# Nanobody mutants against an Acinetobacter STN domain-containing protein

The target was an STN domain-containing protein from Acinetobacter.

Target sequence: MKKLACVLLLSLMATNTFAMPEYRTEMQERLKASKKLSFDFESGIAVGRVLGLFENYFGNINIIYDPKVDQDKEITIDTGFNNGLVTFEKVLHRANLQYQVVGPNTIKILPK

Starting nanobody, numbered sequentially rather than by an antibody scheme: QVQLVESGGGLVQAGGSLRLSCAASGSISRIYDMGWYRQAPGKQRELVAVIATEGFRVYADSVEGRSTISSDNAKNTVYLQLSSLKPEDTAVYYCNARAGDPRDPSITLDYWGQGTQVTVSS

Structure prediction before any mutation:
Amino acid sequence: MKKLACVLLLSLMATNTFAMPEYRTEMQERLKASKKLSFDFESGIAVGRVLGLFENYFGNINIIYDPKVDQDKEITIDTGFNNGLVTFEKVLHRANLQYQVVGPNTIKILPK
Amino acid sequence: QVQLVESGGGLVQAGGSLRLSCAASGSISRIYDMGWYRQAPGKQRELVAVIATEGFRVYADSVEGRSTISSDNAKNTVYLQLSSLKPEDTAVYYCNARAGDPRDPSITLDYWGQGTQVTVSS
Repeated sequence: MKKLACVLLLSLMATNTFAMPEYRTEMQERLKASKKLSFDFESGIAVGRVLGLFENYFGNINIIYDPKVDQDKEITIDTGFNNGLVTFEKVLHRANLQYQVVGPNTIKILPK
Repeated sequence: QVQLVESGGGLVQAGGSLRLSCAASGSISRIYDMGWYRQAPGKQRELVAVIATEGFRVYADSVEGRSTISSDNAKNTVYLQLSSLKPEDTAVYYCNARAGDPRDPSITLDYWGQGTQVTVSS
């Protein structure tokens, strides 16, 4: 009974928590430690373009997209001088998006 | 397939200004953005500023309030205006262009100029 209950709990936890808690914390700490940059564009720019620039300038990060994300949605952005985590979260908030960390260097963008 | 030529470096007094230029030639239609990096002795190369073809700008906090990046599309040239220069701005400044690989657009290629020395005396 005790062994069977442990196996079931581990199976459920592995299914629900695989990669996200461990990789997310590590990615967030890496983004917090990044150099500060200012991303600035007063006219609309496609969110996919902004995230591509983020991907390039905040380190070794690979961004992938859920198919439902409209990468052509235009946003305005003025992030101020912030670390990569604050900057990333500002961009996603402006675009009404969210994210999952799905690998050690990979972020998946999701609709809200 | 992109060639970059920097100019405008030199010796300047602290508090002074310089304007760096980078002229692009070759396969310029595939360029996504151009920018400036710098490398001081004993340090890693760091971003200074970028301008995207859409006019979107990125600035590093090390030059906060003291730099402006701009472009002149007729000349395929980007400029970095540096002001209120400090001795810690002394470095070799490199122009960079990021462009799509014509064979695989998901691959981005980096092109670099030869660098131009900026020396700020106290």

All structures, and all gains or losses in binding, were computed rather than measured.

## CDR2 and the flanking loops

The first mutant made the CDR2 changes V50W/A52W in the starting design, which served as the initial baseline. Binder V50 had packed against target Y57, and A52 had grazed target R49. The resulting nanobody was predicted to be a far looser binder than the baseline. No reliable binding pose emerged, probably because there was too little room for one or both tryptophans.

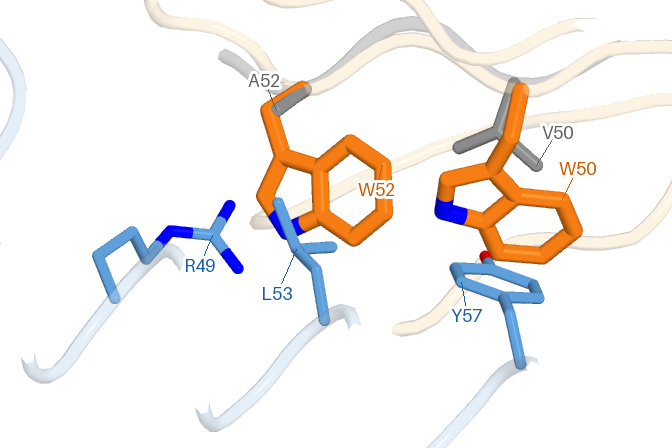
A52W/V50W overlaid on the earlier pose near target R49, L53 and Y57, with old side chains in gray, new ones in orange and target residues in blue. In every panel, a dashed line is a polar contact in that particular model; the text counts only contacts that most of the models share.

R57K changed a CDR2 residue whose backbone hydrogen-bonded to that of target D40. The prediction classed it as roughly affinity-neutral, and the baseline kept R57. Lysine made the same backbone bond and retained the positive charge, which may explain the tolerance.

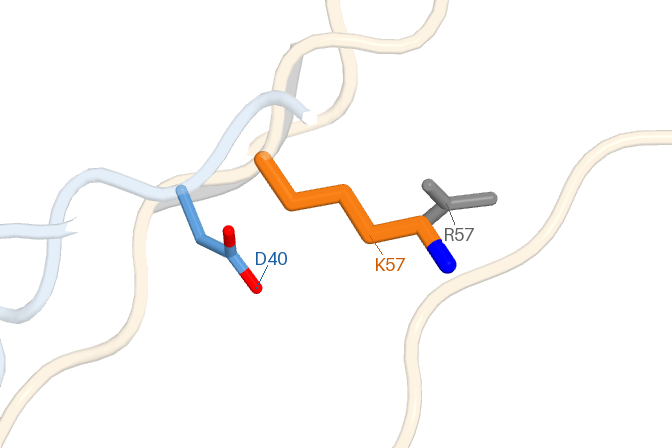
R57K beside target D40.

F56R/Y59G altered two CDR2 aromatics. Binder F56 had packed against target F39, D40, F41, I45 and L53, while Y59 had formed a backbone hydrogen bond with target S38 and touched F81. Predicted binding trailed the baseline by a wide margin, and the mutant could not be placed with confidence. A charge in a largely hydrophobic patch and a flexible glycine at a backbone pairing were both plausible causes.

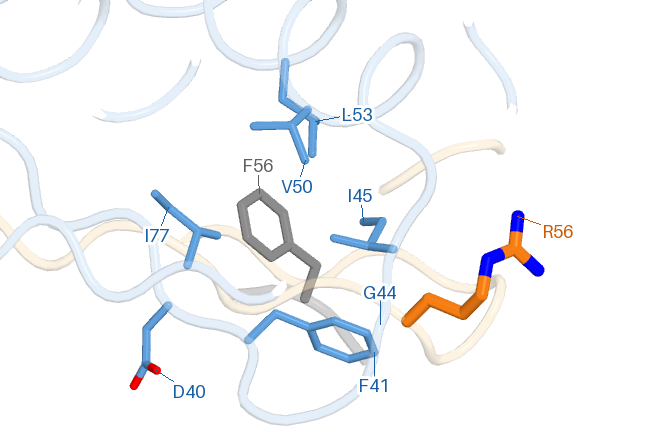
F56R overlaid on the earlier pose among target residues including F41, I45, L53 and I77.

In CDR1, D33Y replaced an aspartate that formed a salt bridge with target R49. The change appeared highly detrimental to modelled binding and left no dependable pose. Tyrosine presumably forfeited the charge pairing while adding bulk beside the target helix.

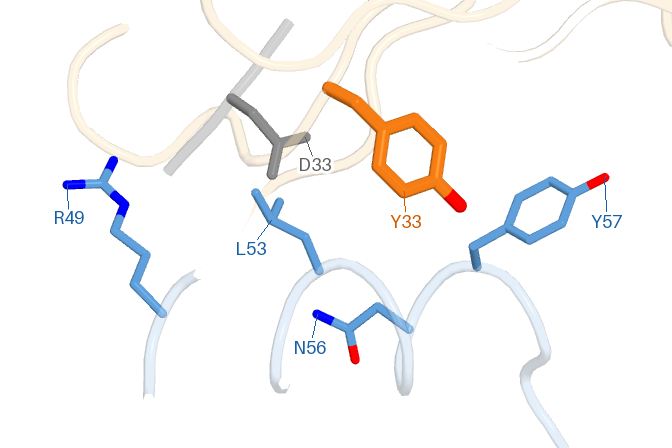
D33Y near target R49, L53, N56 and Y57.

F56S/Y59I changed the binder phenylalanine on the hydrophobic patch together with the tyrosine adjoining target S38 and F81. This mutant was expected to bind much more loosely than the baseline. Its position on the target was uncertain. Serine was probably too small and polar to cover the patch, although the isoleucine could also have contributed.

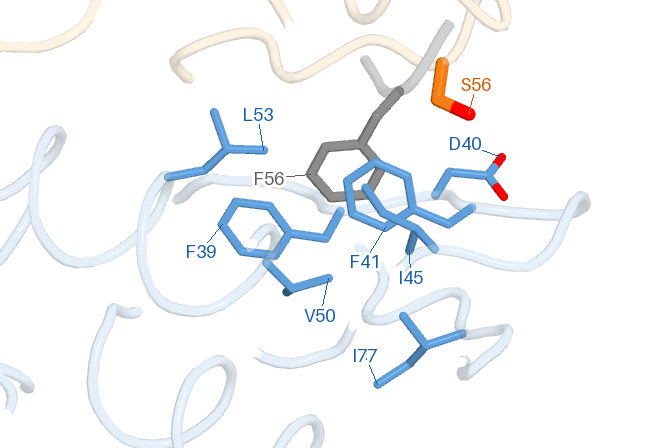
F56S with target residues including F39, F41, I45 and L53.

R98F, in CDR3, removed an arginine that hydrogen-bonded to and rested against target N56. It was computed to be strongly affinity-reducing, and no convincing complex was obtained. A rigid ring without hydrogen-bonding groups may have been a poor partner for the asparagine.

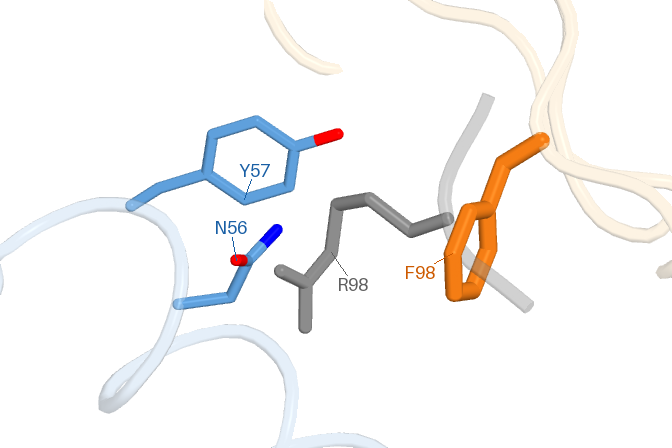
R98F near target N56 and Y57.

A52Q lengthened the CDR2 alanine that only brushed target R49. Modelled binding fell far short of the baseline, with no trustworthy pose. Together with the earlier tryptophan mutant, this suggested that binder position 52 had room only for a small side chain.

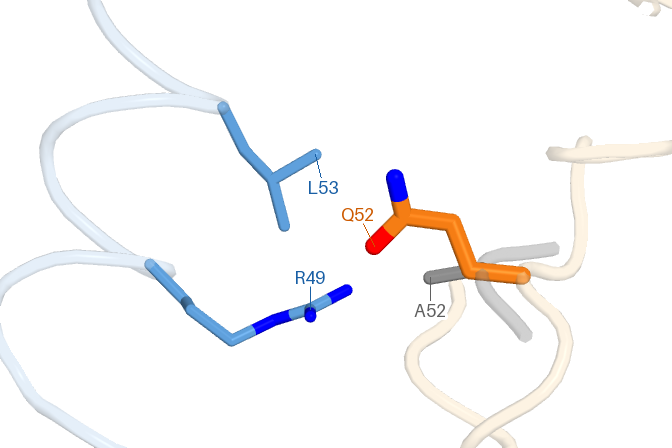
A52Q near target R49 and L53.

## Contacts with the target strand and helix

Y59M changed only the CDR2 tyrosine that paired with the backbone of target S38 and packed against F81. It appeared beneficial to predicted binding, and the mutant became the baseline. Methionine kept both interactions, so the contacts alone did not explain the gain. Its flexible, nonpolar chain may have fitted against F81 more easily than a ring.

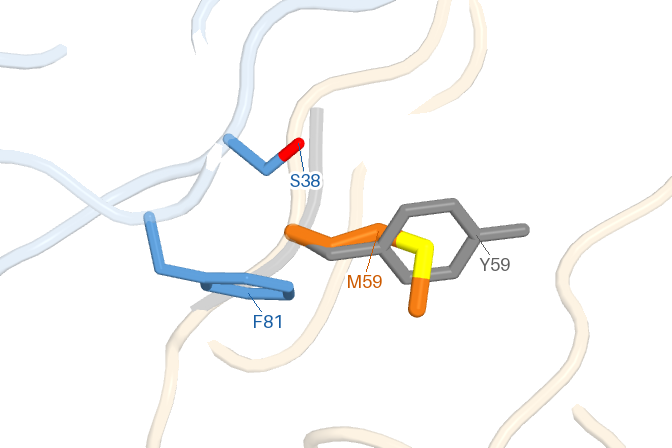
Y59M beside target S38 and F81.

D33T was tested on this new baseline, in which binder D33 both formed a salt bridge with target R49 and hydrogen-bonded to target Y57. The prediction was for a far looser binder. Threonine made no stable contact, and the pose shifted. Binder Y32 lost its backbone bond to R49, and framework L47 left target L37 and Y57. Binder F56 picked up those two residues, and binder R57 gained a backbone bond to target S38. The aspartate therefore seemed to help fix the orientation of the whole nanobody.

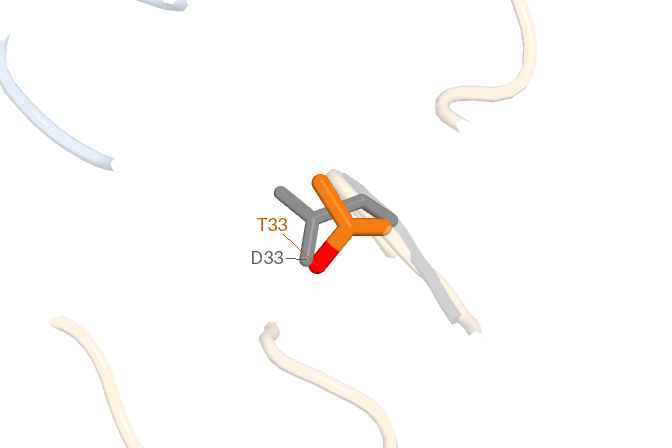
D33T, with the old binder overlaid on the new pose and no target residue near enough to be drawn.

E54G removed a CDR2 side chain that lay against target F41 and formed a salt bridge with R49. The calculation marked it as affinity-reducing. Glycine only skimmed target S43, and the bridge from binder D33 to R49 also disappeared. Binder V58 gained packing with target Y57, and R98 a hydrogen bond to target N56, but these apparently did not offset the lost charge pairs.

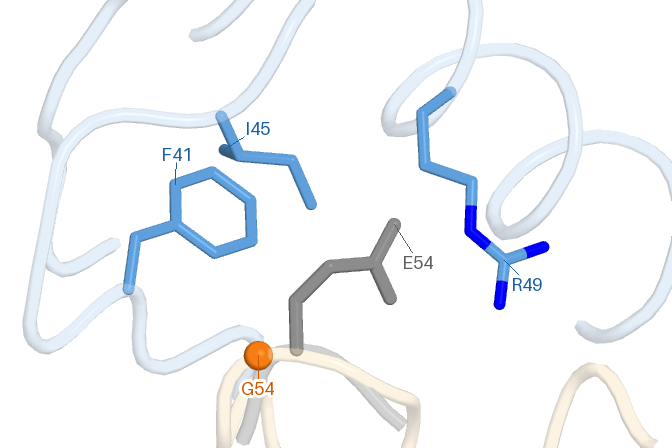
E54G near target F41, I45 and R49.

M59F put a ring in place of the binder methionine next to target S38 and F81. Its predicted binding lagged far behind the baseline. Phenylalanine preserved the backbone bond and the packing, leaving the size of the loss unexplained. Methionine had now fared better than both aromatics, which suggested that side-chain shape or flexibility mattered here.

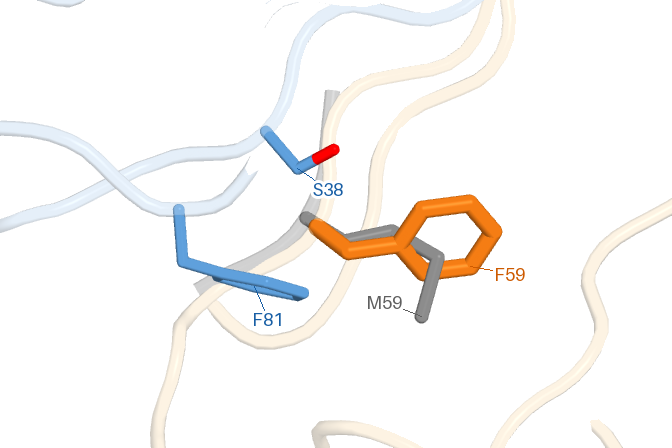
M59F beside target S38 and F81.

F56R was next examined alone, replacing the binder ring that packed against target F39, D40, F41, I45, L53 and I77. It appeared severely detrimental in the model, which settled on no reliable pose. The arginine was thus damaging without any change at position 59, consistent with a patch that needed a large hydrophobic side chain.

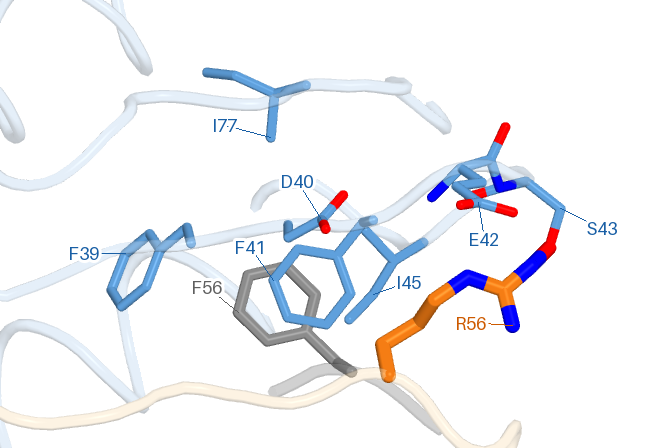
F56R among target residues including F39, F41, I45 and I77.

## Polar contacts and neighbouring positions

D33E/R57N lengthened the binder aspartate that engaged target R49 and Y57, and replaced the arginine that held target D40 through a backbone bond and a salt bridge. The mutant was computed to bind far more loosely than the baseline and had no credible pose. Glutamate may have overreached its partners despite keeping the charge, and asparagine could not form the bridge to D40. The two effects were not separated.

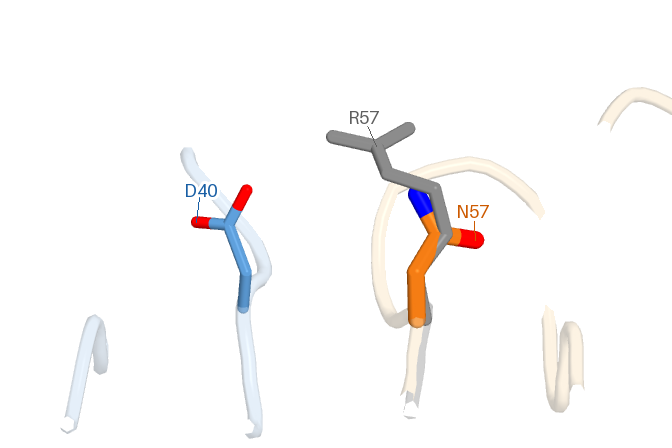
R57N overlaid on the earlier pose beside target D40.

E54Q/G55W changed adjacent CDR2 residues. E54 had contacted target F41 and paired with R49, whereas G55 had only lightly touched target D40 and F41. The pair was predicted to be sharply affinity-reducing, and the binding geometry was left undetermined. Either the loss of the negative charge or the crowding of a glycine site could have been responsible.

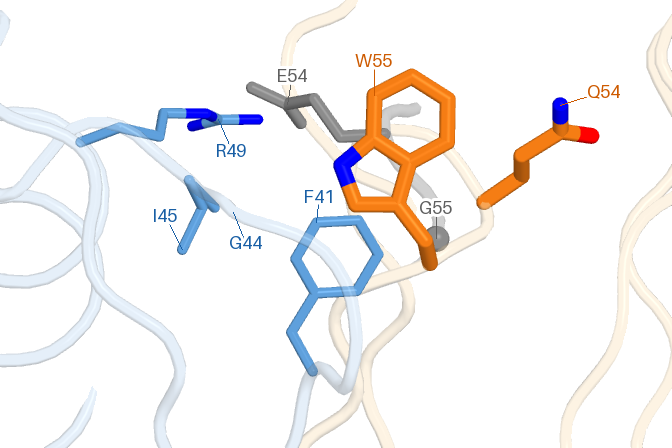
G55W/E54Q overlaid on the earlier pose near target F41, G44, I45 and R49.

Y32L/A99V combined changes in CDR1 and CDR3. Binder Y32 had hydrogen-bonded to target R49 through its backbone, and A99 had made no lasting contact with the target. Predicted binding surpassed that of the baseline, and both changes were carried forward alongside Y59M. L32 kept the backbone bond, and V99 likewise lacked a stable target contact. The gain may have come from the shape or internal packing of the loops, but it could not be assigned to either change.

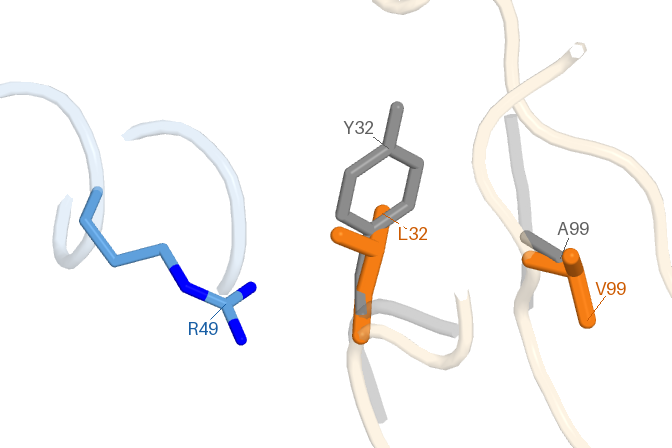
Y32L/A99V with target R49.

V50I/R98T enlarged the binder valine against target Y57 and shortened the arginine that, in this baseline, touched target N56 and lay near the like-charged R49. The combination appeared very detrimental to computed binding and gave no well-supported pose. Any relief of repulsion was apparently outweighed, perhaps by crowding at binder position 50 or by the loss of reach toward N56.

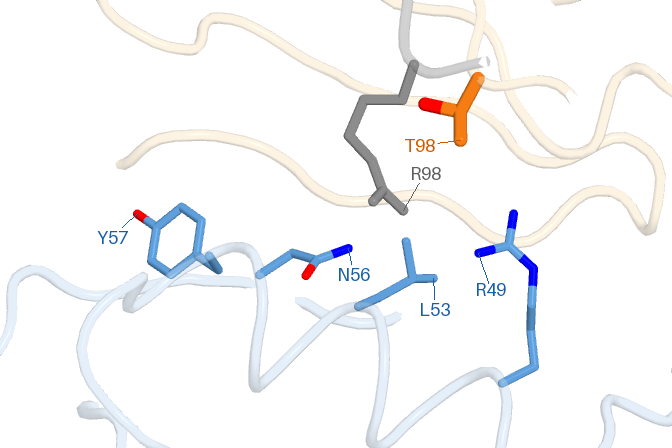
R98T near target R49, L53, N56 and Y57.

E54S replaced the binder glutamate that packed against target F41 and R49 and formed a salt bridge with the latter. The result was a much looser binder by prediction. Serine still touched F41 but no longer engaged R49. Binder F56 also lost contact with target V50 and I77, although binder V58 reached target Y57. Every replacement tried at position 54 had removed the charge and fared worse, pointing to the salt bridge as the likely requirement.

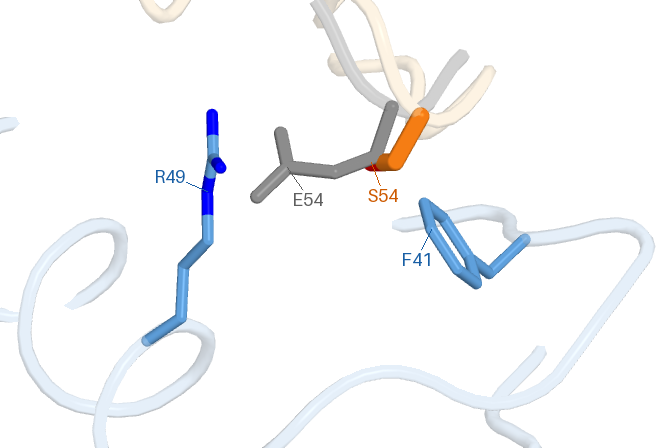
E54S beside target F41 and R49.

## Packing around target Y57

V50S put a small polar residue in place of the binder valine that rested on target Y57. The model classed it as affinity-reducing. Serine made no consistent target contact, binder D33 lost its hydrogen bond to Y57, and binder R57 lost its salt bridge to target D40. New packing between binder V58 and Y57 apparently did not compensate. Valine seemed to support the neighbouring contacts by filling this space closely.

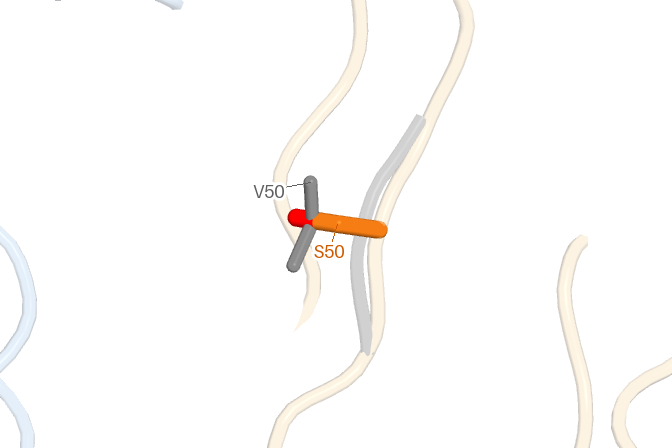
V50S, with the old binder overlaid on the new pose and no target residue within drawing range.

V58I added a methyl group to the CDR2 valine that packed against target L37 and F39. Modelled binding exceeded that of the baseline, and the change was kept. Isoleucine retained those contacts and also reached target Y57, probably filling more of the hydrophobic space between strand and helix.

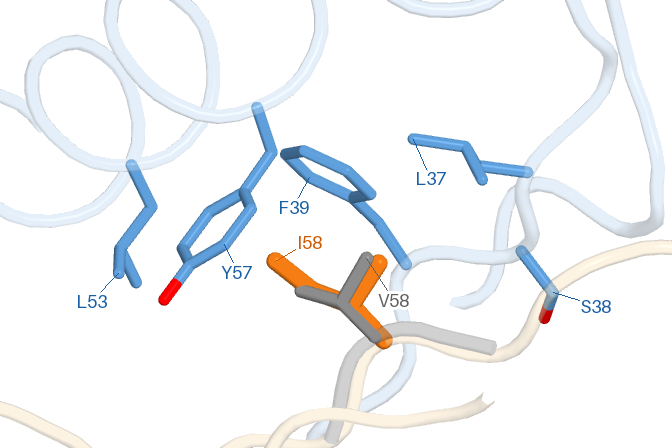
V58I among target L37, S38, F39, L53 and Y57.

## What the predictions favored

The best design overall was Y32L/V58I/Y59M/A99V. It had a confidently modelled interface and was predicted to bind far better than the starting nanobody.

Final sequence: QVQLVESGGGLVQAGGSLRLSCAASGSISRILDMGWYRQAPGKQRELVAVIATEGFRIMADSVEGRSTISSDNAKNTVYLQLSSLKPEDTAVYYCNARVGDPRDPSITLDYWGQGTQVTVSS

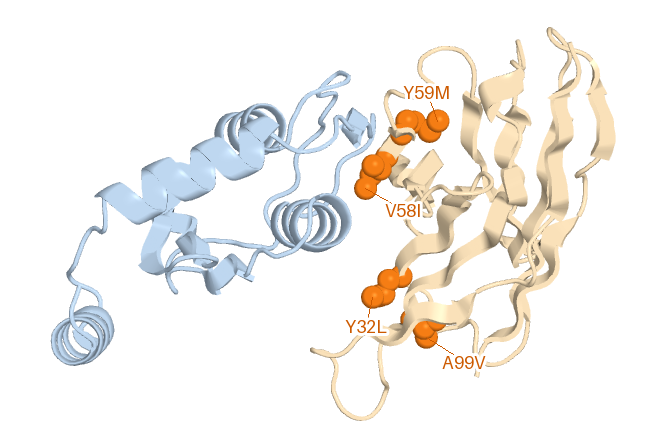
The final complex, with the target in pale blue, the binder in pale orange and the side chains that differ from the start as orange spheres.

The predictions favored an interface centred on CDR2. Binder R57, M59 and framework D61 made backbone hydrogen bonds with target D40, S38 and K36, respectively. Binder position 56 called for a large hydrophobic residue, with phenylalanine covering target F39, F41, I45, V50, L53 and I77. Isoleucine was preferred at binder position 58 and valine at 50, where they joined L47 against target Y57. Methionine was preferred at 59, facing target F81 alongside binder D61 and E64.

Around target R49, the predictions favored acidic side chains, specifically binder D33 and E54, with a small alanine at 52 nearby. Arginine or lysine served at binder position 57 opposite target D40, and arginine remained the best residue tried at 98 against target N56. Binder L32 and V99 were supported only as a pair.

The changes to avoid, by these predictions, were loss of either acid, a charged or small polar residue at binder position 56, an aromatic ring at 59 or 98, added bulk at 52 and serine at 50. Larger residues at binder positions 50 and 55 were also suspect, although they were tested only alongside other changes.